# Edits to a nanobody against a *Ramlibacter* RelE/ParE family toxin

Target, a type II toxin-antitoxin system toxin (possibly a single domain): MSRVRLDAAARAEFLHEVLYYETVQRGLGRKFRESIDTAVERLLRVPDSGRPEDLDCRRIRVEGFPFSLVYRVEARETVIYAVRNDARQPGYWLERAK

Starting nanobody (VHH): QVQLVESGGGSVQAGGSLRLSCAASGSISDFIVVGWFRQAPGKEREGVAALRVLGGTTYYANSVKGRFTVSLDNAKNTVYLQMNSLKPEDTALYYCAAVEDWVLRVLAPESYDYWGQGTQVTVSA

Predicted complex (target, then binder):
């Protein structure tokens, strides 16, 4: 597995949260980005480590922030379908993974 | 449609320096990795240097370590390749490339989706 892609909706979530955290505190958006990068590096190396979710997806935590990445390992890439705030309704991302 | 445009190529004698620029038509911050590649006549395109836009981590081919430096200027939306101590074997068409995904092999051409047209670097003995 050599590539991890953000689904378009997940990319929008990611960029929104980076901007949000930077408004909370200068530099916090950068720390959020770094925590996402660290989580994705784990997906590149150990794609099966996440907790099972619906539609053959898995979920891993973003260290230091109340977020999880929801992803699915597919034939030639891994796709992140959500950069999910842990307070969001379970399954709000399901239509993205269909 | 993001376009990447390289500039700064030219001819230089061995031991000299050049700085290449890669300007993006969209925001460079939309990319995860930006890389520099080169292709000499009769050879395959090879990775030279790459930079993770998030966090700034850099990667270099062994043949250029200590001589080349990749850097990012966010304000100018531009990635640079500073090439020092140039050798005749550095002669090649140099390309800027970028990708919006995380990739395992940042110096592999197949990892990249966006490519510039290339700028020629010629190093004479």
């Amino acid at each position: 597995m050599s590539r991890v892609r953000l689904d378009a909706a997940a990319r929008a979530e990611f960029l929104h949260e980076v901007l949000y955290y930077e408004t909370v505190q200068r530099g916090l958006g950068r720390k959020f980005r770094e925590s996402i990068d660290t989580a994705v590096e784990r997906l590149l190396r150990v794609p099966d480590s996440g907790r099972p979710e619906d539609l053959d997806c898995r979920r891993i935590r973003v260290e230091g922030f109340p977020f999880s990445l929801v992803y699915r390992v597919e034939a030639r890439e891994t796709v992140i379908y959500a950069v999910r705030n842990d307070a969001r309704q379970p399954g709000y991302w399901l239509e993205r993974a269909k | 449609q993001v376009q990447l445009v390289e500039s700064g190529g030219g001819s230089v004698q061995a031991g000299g320096s050049l700085r290449l620029s890669c300007a993006a038509s969209g925001s460079i911050s939309d990319f995860i990795v930006v890389g520099w590649f080169r292709q000499a006549p009769g050879k395959e395109r090879e990775g030279v240097a790459a930079l993770r836009v998030l966090g700034g981590t850099t990667y270099y081919a062994n043949s250029v370590k200590g001589r080349f430096t990749v850097s990012l200027d966010n304000a100018k939306n531009t990635v640079y390749l500073q090439m020092n101590s140039l050798k005749p074997e550095d002669t090649a068409l140099y390309y800027c490339a970028a990708v919006e995904d995380w990739v395992l092999r940042v110096l592999a051409p197949e990892s990249y989706d966006y490519w510039g047209q290339g700028t020629q670097v010629t190093v004479s003995a």

The target site comprised the N-terminal residues Met1 and Ser2, a strand from Arg3 to Leu6, helical residues including Arg11 and a face running from Arg30 to Leu44, and Glu77 in a loop. Numbering is sequential along each chain, not by an antibody scheme. All structures and effects on binding were computed from predicted interfaces, not measured. Each mutant was made from and compared with the parent, the best design up to that point.

## Glu100 to Ser

Glu100, in the binder's CDR3, formed a backbone hydrogen bond to target Arg11. The serine mutant ranked worse and was dropped. Ser100 only grazed Arg11, so weaker anchoring there may have been responsible.

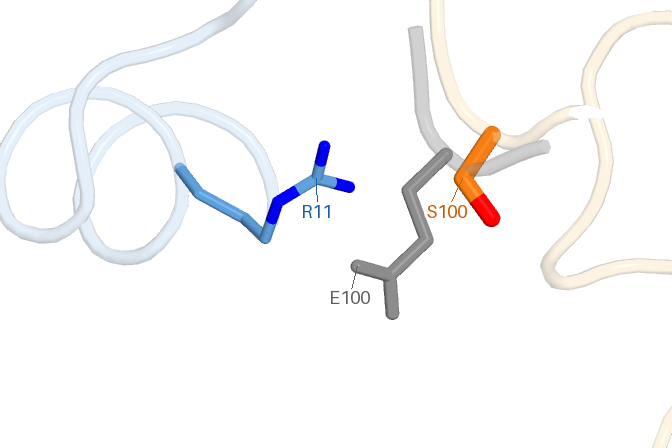
Glu100 to Ser beside Arg11, with the old side chain gray, the new one orange and target residues blue. The close-ups each come from a single predicted structure, whose polar contacts are dashed; only those that persist from model to model count as bonds in the text.

## Asp101 to Pro and Glu110 to Pro

In CDR3, Asp101 lay against target Arg3 and Arg5 and formed salt bridges with Arg3 and Arg11, while Glu110 hardly reached Arg3. This mutant was predicted to bind far worse and was discarded. It could not be placed reliably on the target. Lost charge pairing or proline's backbone constraints could have contributed, at either position.

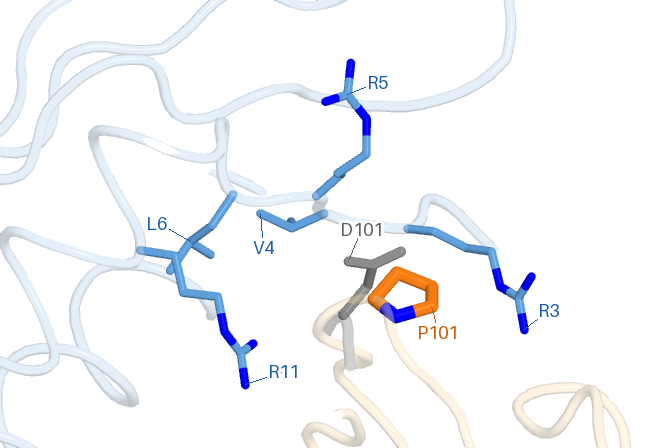
Asp101 to Pro, with target Arg3 to Leu6 and Arg11.

## Arg52 to Lys and Glu100 to Ser

Arg52, in CDR2, formed a salt bridge with target Glu41, and Glu100 bonded through backbone to target Arg11. The mutant ranked better and became the parent. Lys52 paired with target Asp37 as well as Glu41, and Ser100 kept the Arg11 bond. Because Ser100 alone had ranked worse, the gain probably came from lysine fitting between the helix's acidic residues.

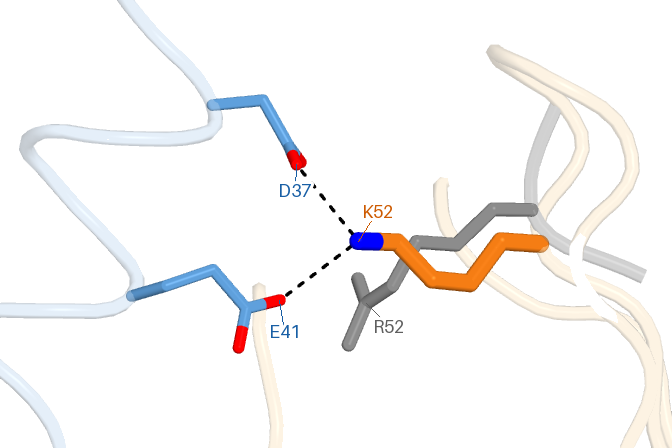
Arg52 to Lys, with target Asp37 and Glu41.

## Leu54 to Glu

Leu54, in CDR2, rested on target Arg33, Glu34 and Asp37. Glutamate was predicted to impair binding greatly and was not kept. It gained a salt bridge with Arg33 but sat close to Glu34, suggesting that repulsion from this acidic patch outweighed the new pairing.

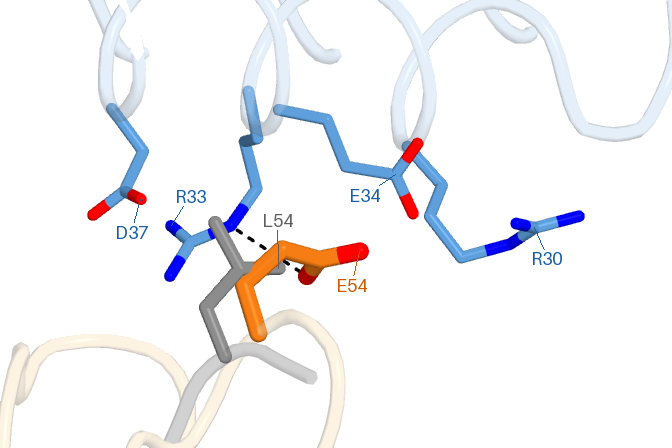
Leu54 to Glu among target Arg30, Arg33, Glu34 and Asp37.

## Glu110 to Val and Tyr112 to Asp

Both CDR3 residues made only marginal contact with target Arg3. The mutant was a far poorer predicted binder, and the parent stood. No dependable pose emerged. Such faint contacts did not explain the loss, although either residue might have supported the loop's shape.

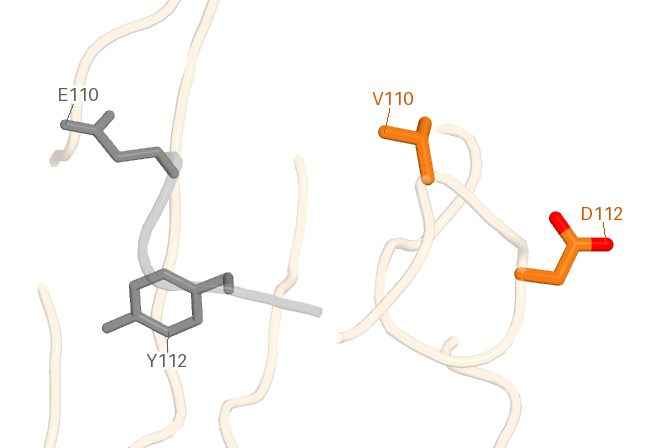
Glu110 to Val and Tyr112 to Asp laid onto the parent's pose, with no target residue near enough to draw.

## Leu104 to Asp

Leu104, in CDR3, shared a main-chain hydrogen bond with target Ser2 and lay against Ser2 and Leu44. Aspartate was predicted to improve binding and was carried forward. It gave up Leu44 but kept the main-chain bond, added hydrogen bonds to Ser2 and contacted target Met1. Binder Arg105 also reached Met1, and binder Ser29 bonded to target Arg33. A short hydrogen-bond acceptor apparently suited the polar N-terminus better than a hydrophobic group.

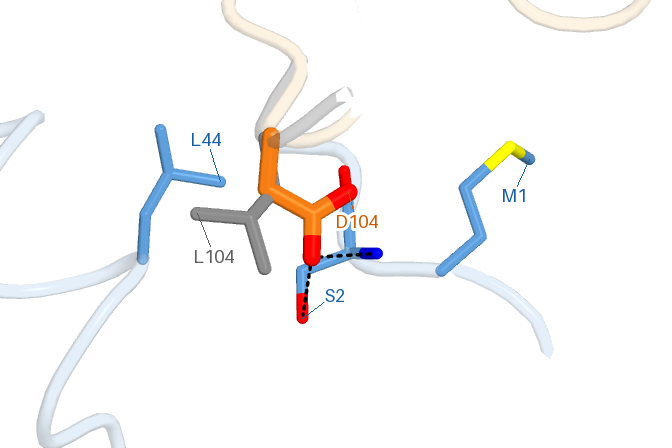
Leu104 to Asp, with target Met1, Ser2 and Leu44.

## Val103 to Gln

Val103, in CDR3, sat against target Arg3. With glutamine, the mutant ranked far worse and was set aside. Gln103 still touched Arg3, but binder Ser111 lost its backbone bond to that arginine. The contacts explained little of so large a drop; valine's branched shape may have favored the extended backbone that paired with the target strand.

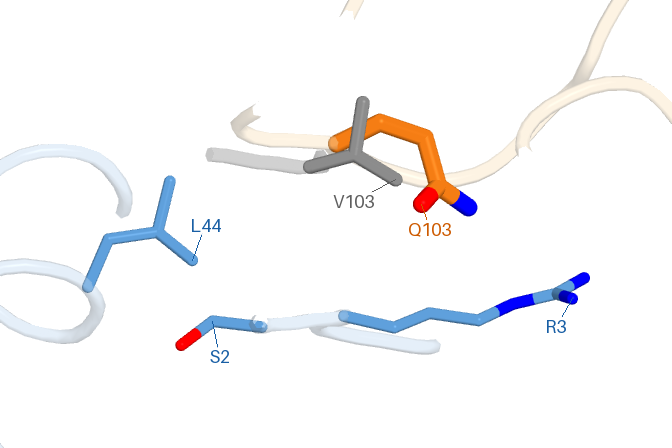
Val103 to Gln near target Ser2, Arg3 and Leu44.

## Gly55 to Lys and Gly56 to Arg

In CDR2, Gly55 brushed target Arg30 and Gly56 had no persistent contact. The mutant was a better predicted binder and replaced the parent. Lys55 lay against target Glu34 and took over the Asp37 salt bridge from binder Lys52, while Arg56 remained unengaged. Binder Trp102 traded target Ile36 for Glu41 and Leu44, and binder Ser111 lost its bond to target Arg3. Added positive charge plausibly complemented the acidic patch, though neither edit was tested alone.

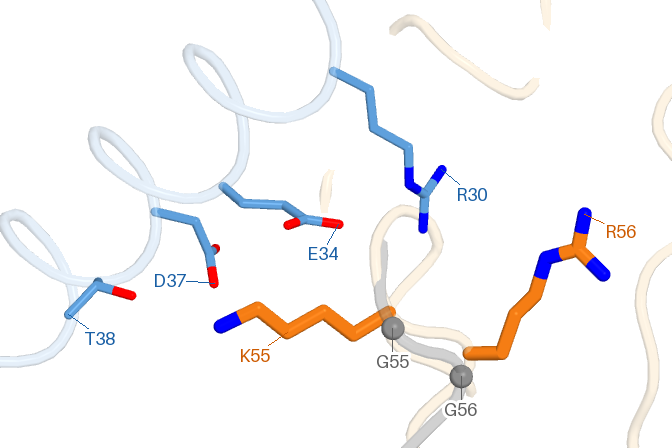
Gly55 to Lys and Gly56 to Arg, with target Arg30, Glu34, Asp37 and Thr38.

## Asp101 to Glu

Asp101 formed salt bridges with target Arg3 and Arg11, near the like-charged target Glu77. Lengthening it was predicted to impair binding, so aspartate stayed. Glu101 retained the Arg3 pairing but lost Arg11, which suggested that reach mattered as well as charge.

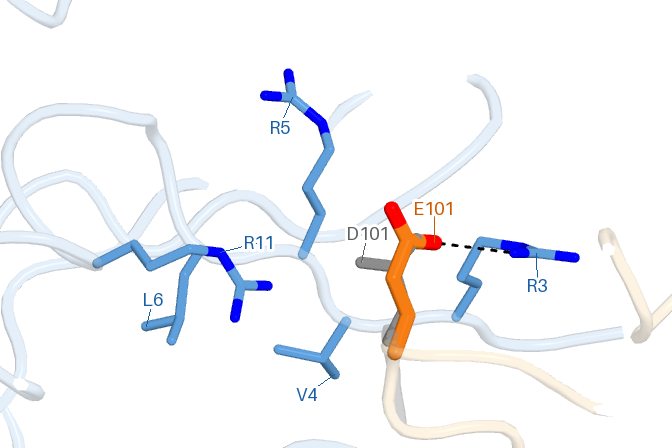
Asp101 to Glu, with target Arg3 to Leu6 and Arg11.

## Trp102 to His and Ser111 to Glu

Trp102, in CDR3, paired its backbone with target Val4, hydrogen-bonded to Asp37 and nestled against Leu6, Val40, Glu41 and Leu44. Ser111 skimmed target Met1 and Arg3. The mutant ranked far worse and was not retained. Its placement on the target was uncertain. The smaller, more polar histidine may have underfilled the hydrophobic site, but a contribution from Glu111 could not be excluded.

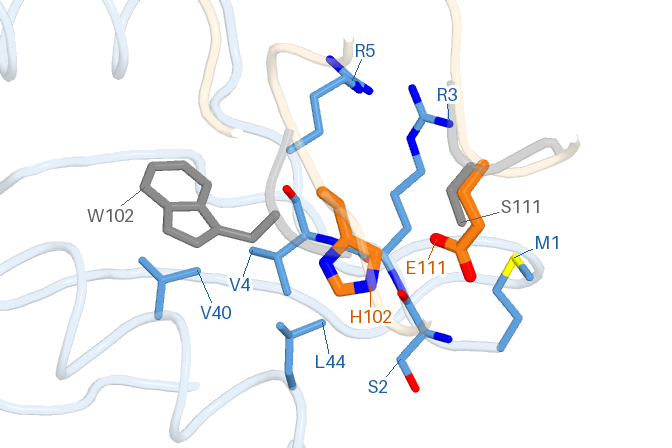
Trp102 to His and Ser111 to Glu laid onto the parent's pose, with target Met1 to Arg5, Val40 and Leu44.

## Val99 to Gln and Ser111 to Asp

Both CDR3 residues lightly touched target Arg3, and Ser111 also grazed Met1. Together the edits gave a poorer predicted binder, leaving the parent unchanged. Neither new side chain gained a firm contact, and binder Trp102 shifted from target Glu41 and Leu44 toward Ile36. Either edit may have disturbed the loop's seating.

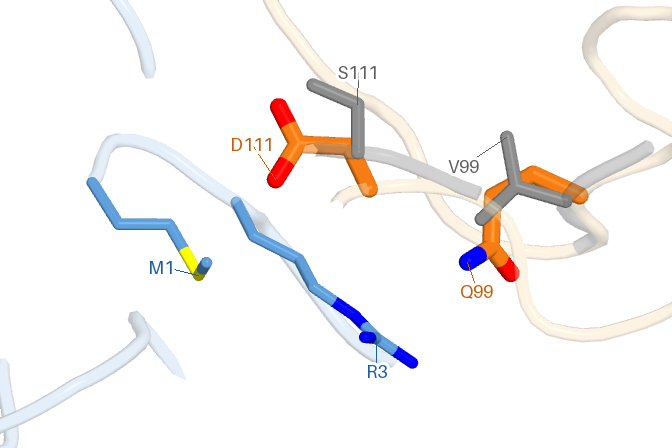
Val99 to Gln and Ser111 to Asp near target Met1 and Arg3.

## Lys55 to Pro and Asp104 to Glu

Lys55 engaged target Glu34 and Asp37, while Asp104 held target Met1 and Ser2. The mutant was predicted to bind worse and was dropped. Pro55 scarcely touched the acidic pair, although binder Lys52 regained Asp37. Glu104 kept the main-chain bond but lost Met1 and the side-chain bond to Ser2's backbone. Either set of losses could have accounted for the decline.

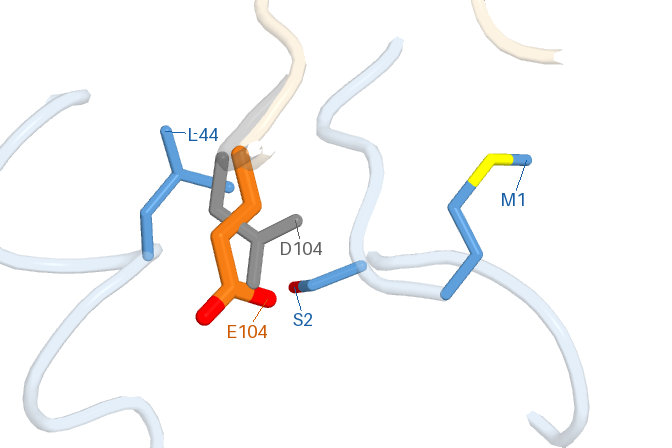
Asp104 to Glu, with target Met1, Ser2 and Leu44.

## Ser111 to Asn and Asp113 to Arg

Ser111 lay at the fringe of target Met1 and Arg3, and Asp113, also in CDR3, formed a salt bridge with Arg3. This combination ranked worse and was not adopted. Asn111 made a backbone bond to Arg3, but Arg113 found no lasting partner. The lost salt bridge was a plausible cause, though the edits were not separated.

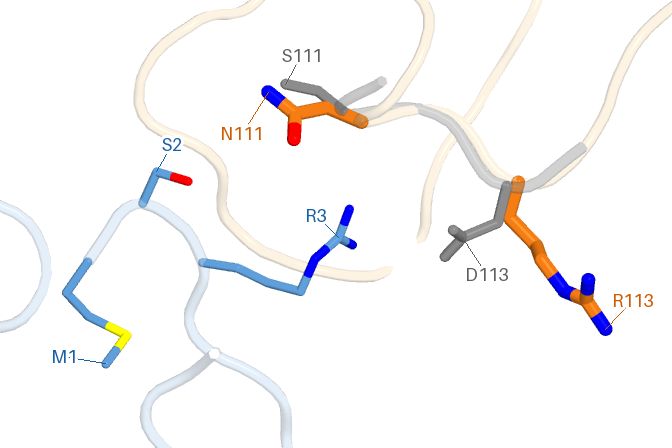
Ser111 to Asn and Asp113 to Arg, with target Met1, Ser2 and Arg3.

## Val99 to Tyr

Val99 made only glancing contact with target Arg3. The tyrosine mutant was predicted to bind far worse, so valine remained. Tyr99 pressed against Arg3, while binder Asp101 lost that arginine and bonded to the backbone of target Leu6. The ring appeared to displace a more valuable interaction.

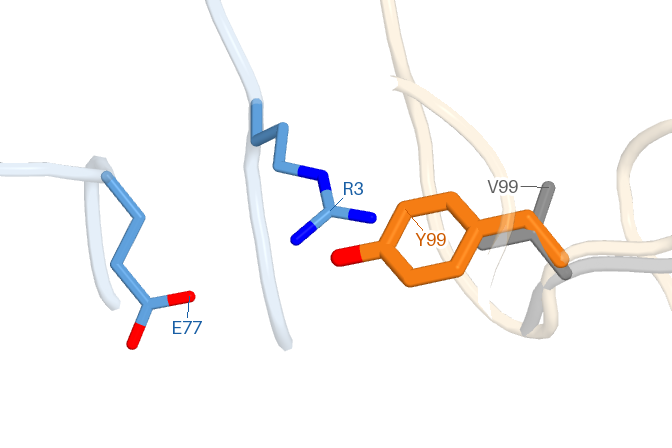
Val99 to Tyr, with target Arg3 and Glu77.

## Leu54 to Ala

Leu54 lay across target Arg33, Glu34 and Asp37, with a backbone bond to Arg30. Alanine left predicted binding essentially unchanged, and the parent was kept. Ala54 still contacted Arg33 and Asp37. Leucine's bulk thus seemed dispensable, pointing to charge as the earlier problem with Glu54.

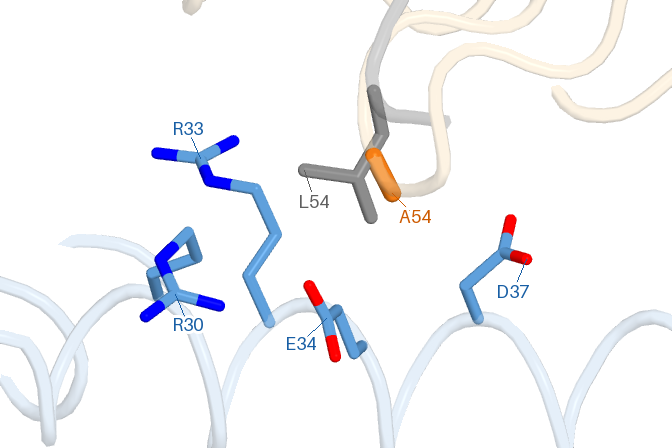
Leu54 to Ala among target Arg30, Arg33, Glu34 and Asp37.

## Val103 to Lys

Val103 rested against target Arg3. Lysine made a far poorer predicted binder and was rejected. It kept the contact but placed positive charge beside the arginine. Since neutral glutamine had also ranked far worse, losing a compact, branched, nonpolar side chain probably mattered beyond any repulsion.

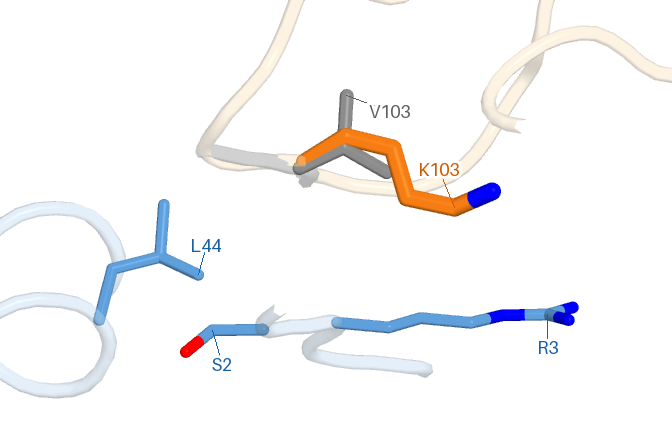
Val103 to Lys near target Ser2, Arg3 and Leu44.

## Final design and target preferences

The best design carried Arg52 to Lys, Gly55 to Lys, Gly56 to Arg, Glu100 to Ser and Leu104 to Asp. It ranked far better than the start, and its interface was predicted with confidence.

Final sequence: QVQLVESGGGSVQAGGSLRLSCAASGSISDFIVVGWFRQAPGKEREGVAALKVLKRTTYYANSVKGRFTVSLDNAKNTVYLQMNSLKPEDTALYYCAAVSDWVDRVLAPESYDYWGQGTQVTVSA

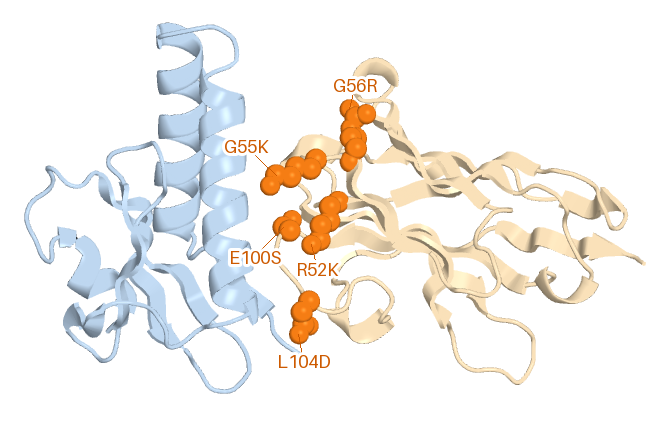
The final complex, with the target pale blue, the binder pale orange and side chains that differ from the start as orange spheres.

The predictions favored a CDR3 paired backbone to backbone with target Ser2 and Val4, with the large aromatic Trp102 against target Leu6, Val40 and Leu44. Around it, they favored short acidic side chains: Asp101 for target Arg3 and Arg11, Asp113 for Arg3, and Asp104 for the N-terminus. In CDR2, the preferred designs presented lysines at 52 and 55 to target Glu41, Asp37 and Glu34, with either leucine or alanine at 54. Support for Trp102, Asp113 and Lys55 came from contacts and paired edits only.

The predictions argued against an acid at binder position 54, a bulky ring at 99, a longer acid at 101 and long polar or basic side chains at 103. They also urged caution at 110 to 112, where paired edits ranked worse despite little direct contact with the target.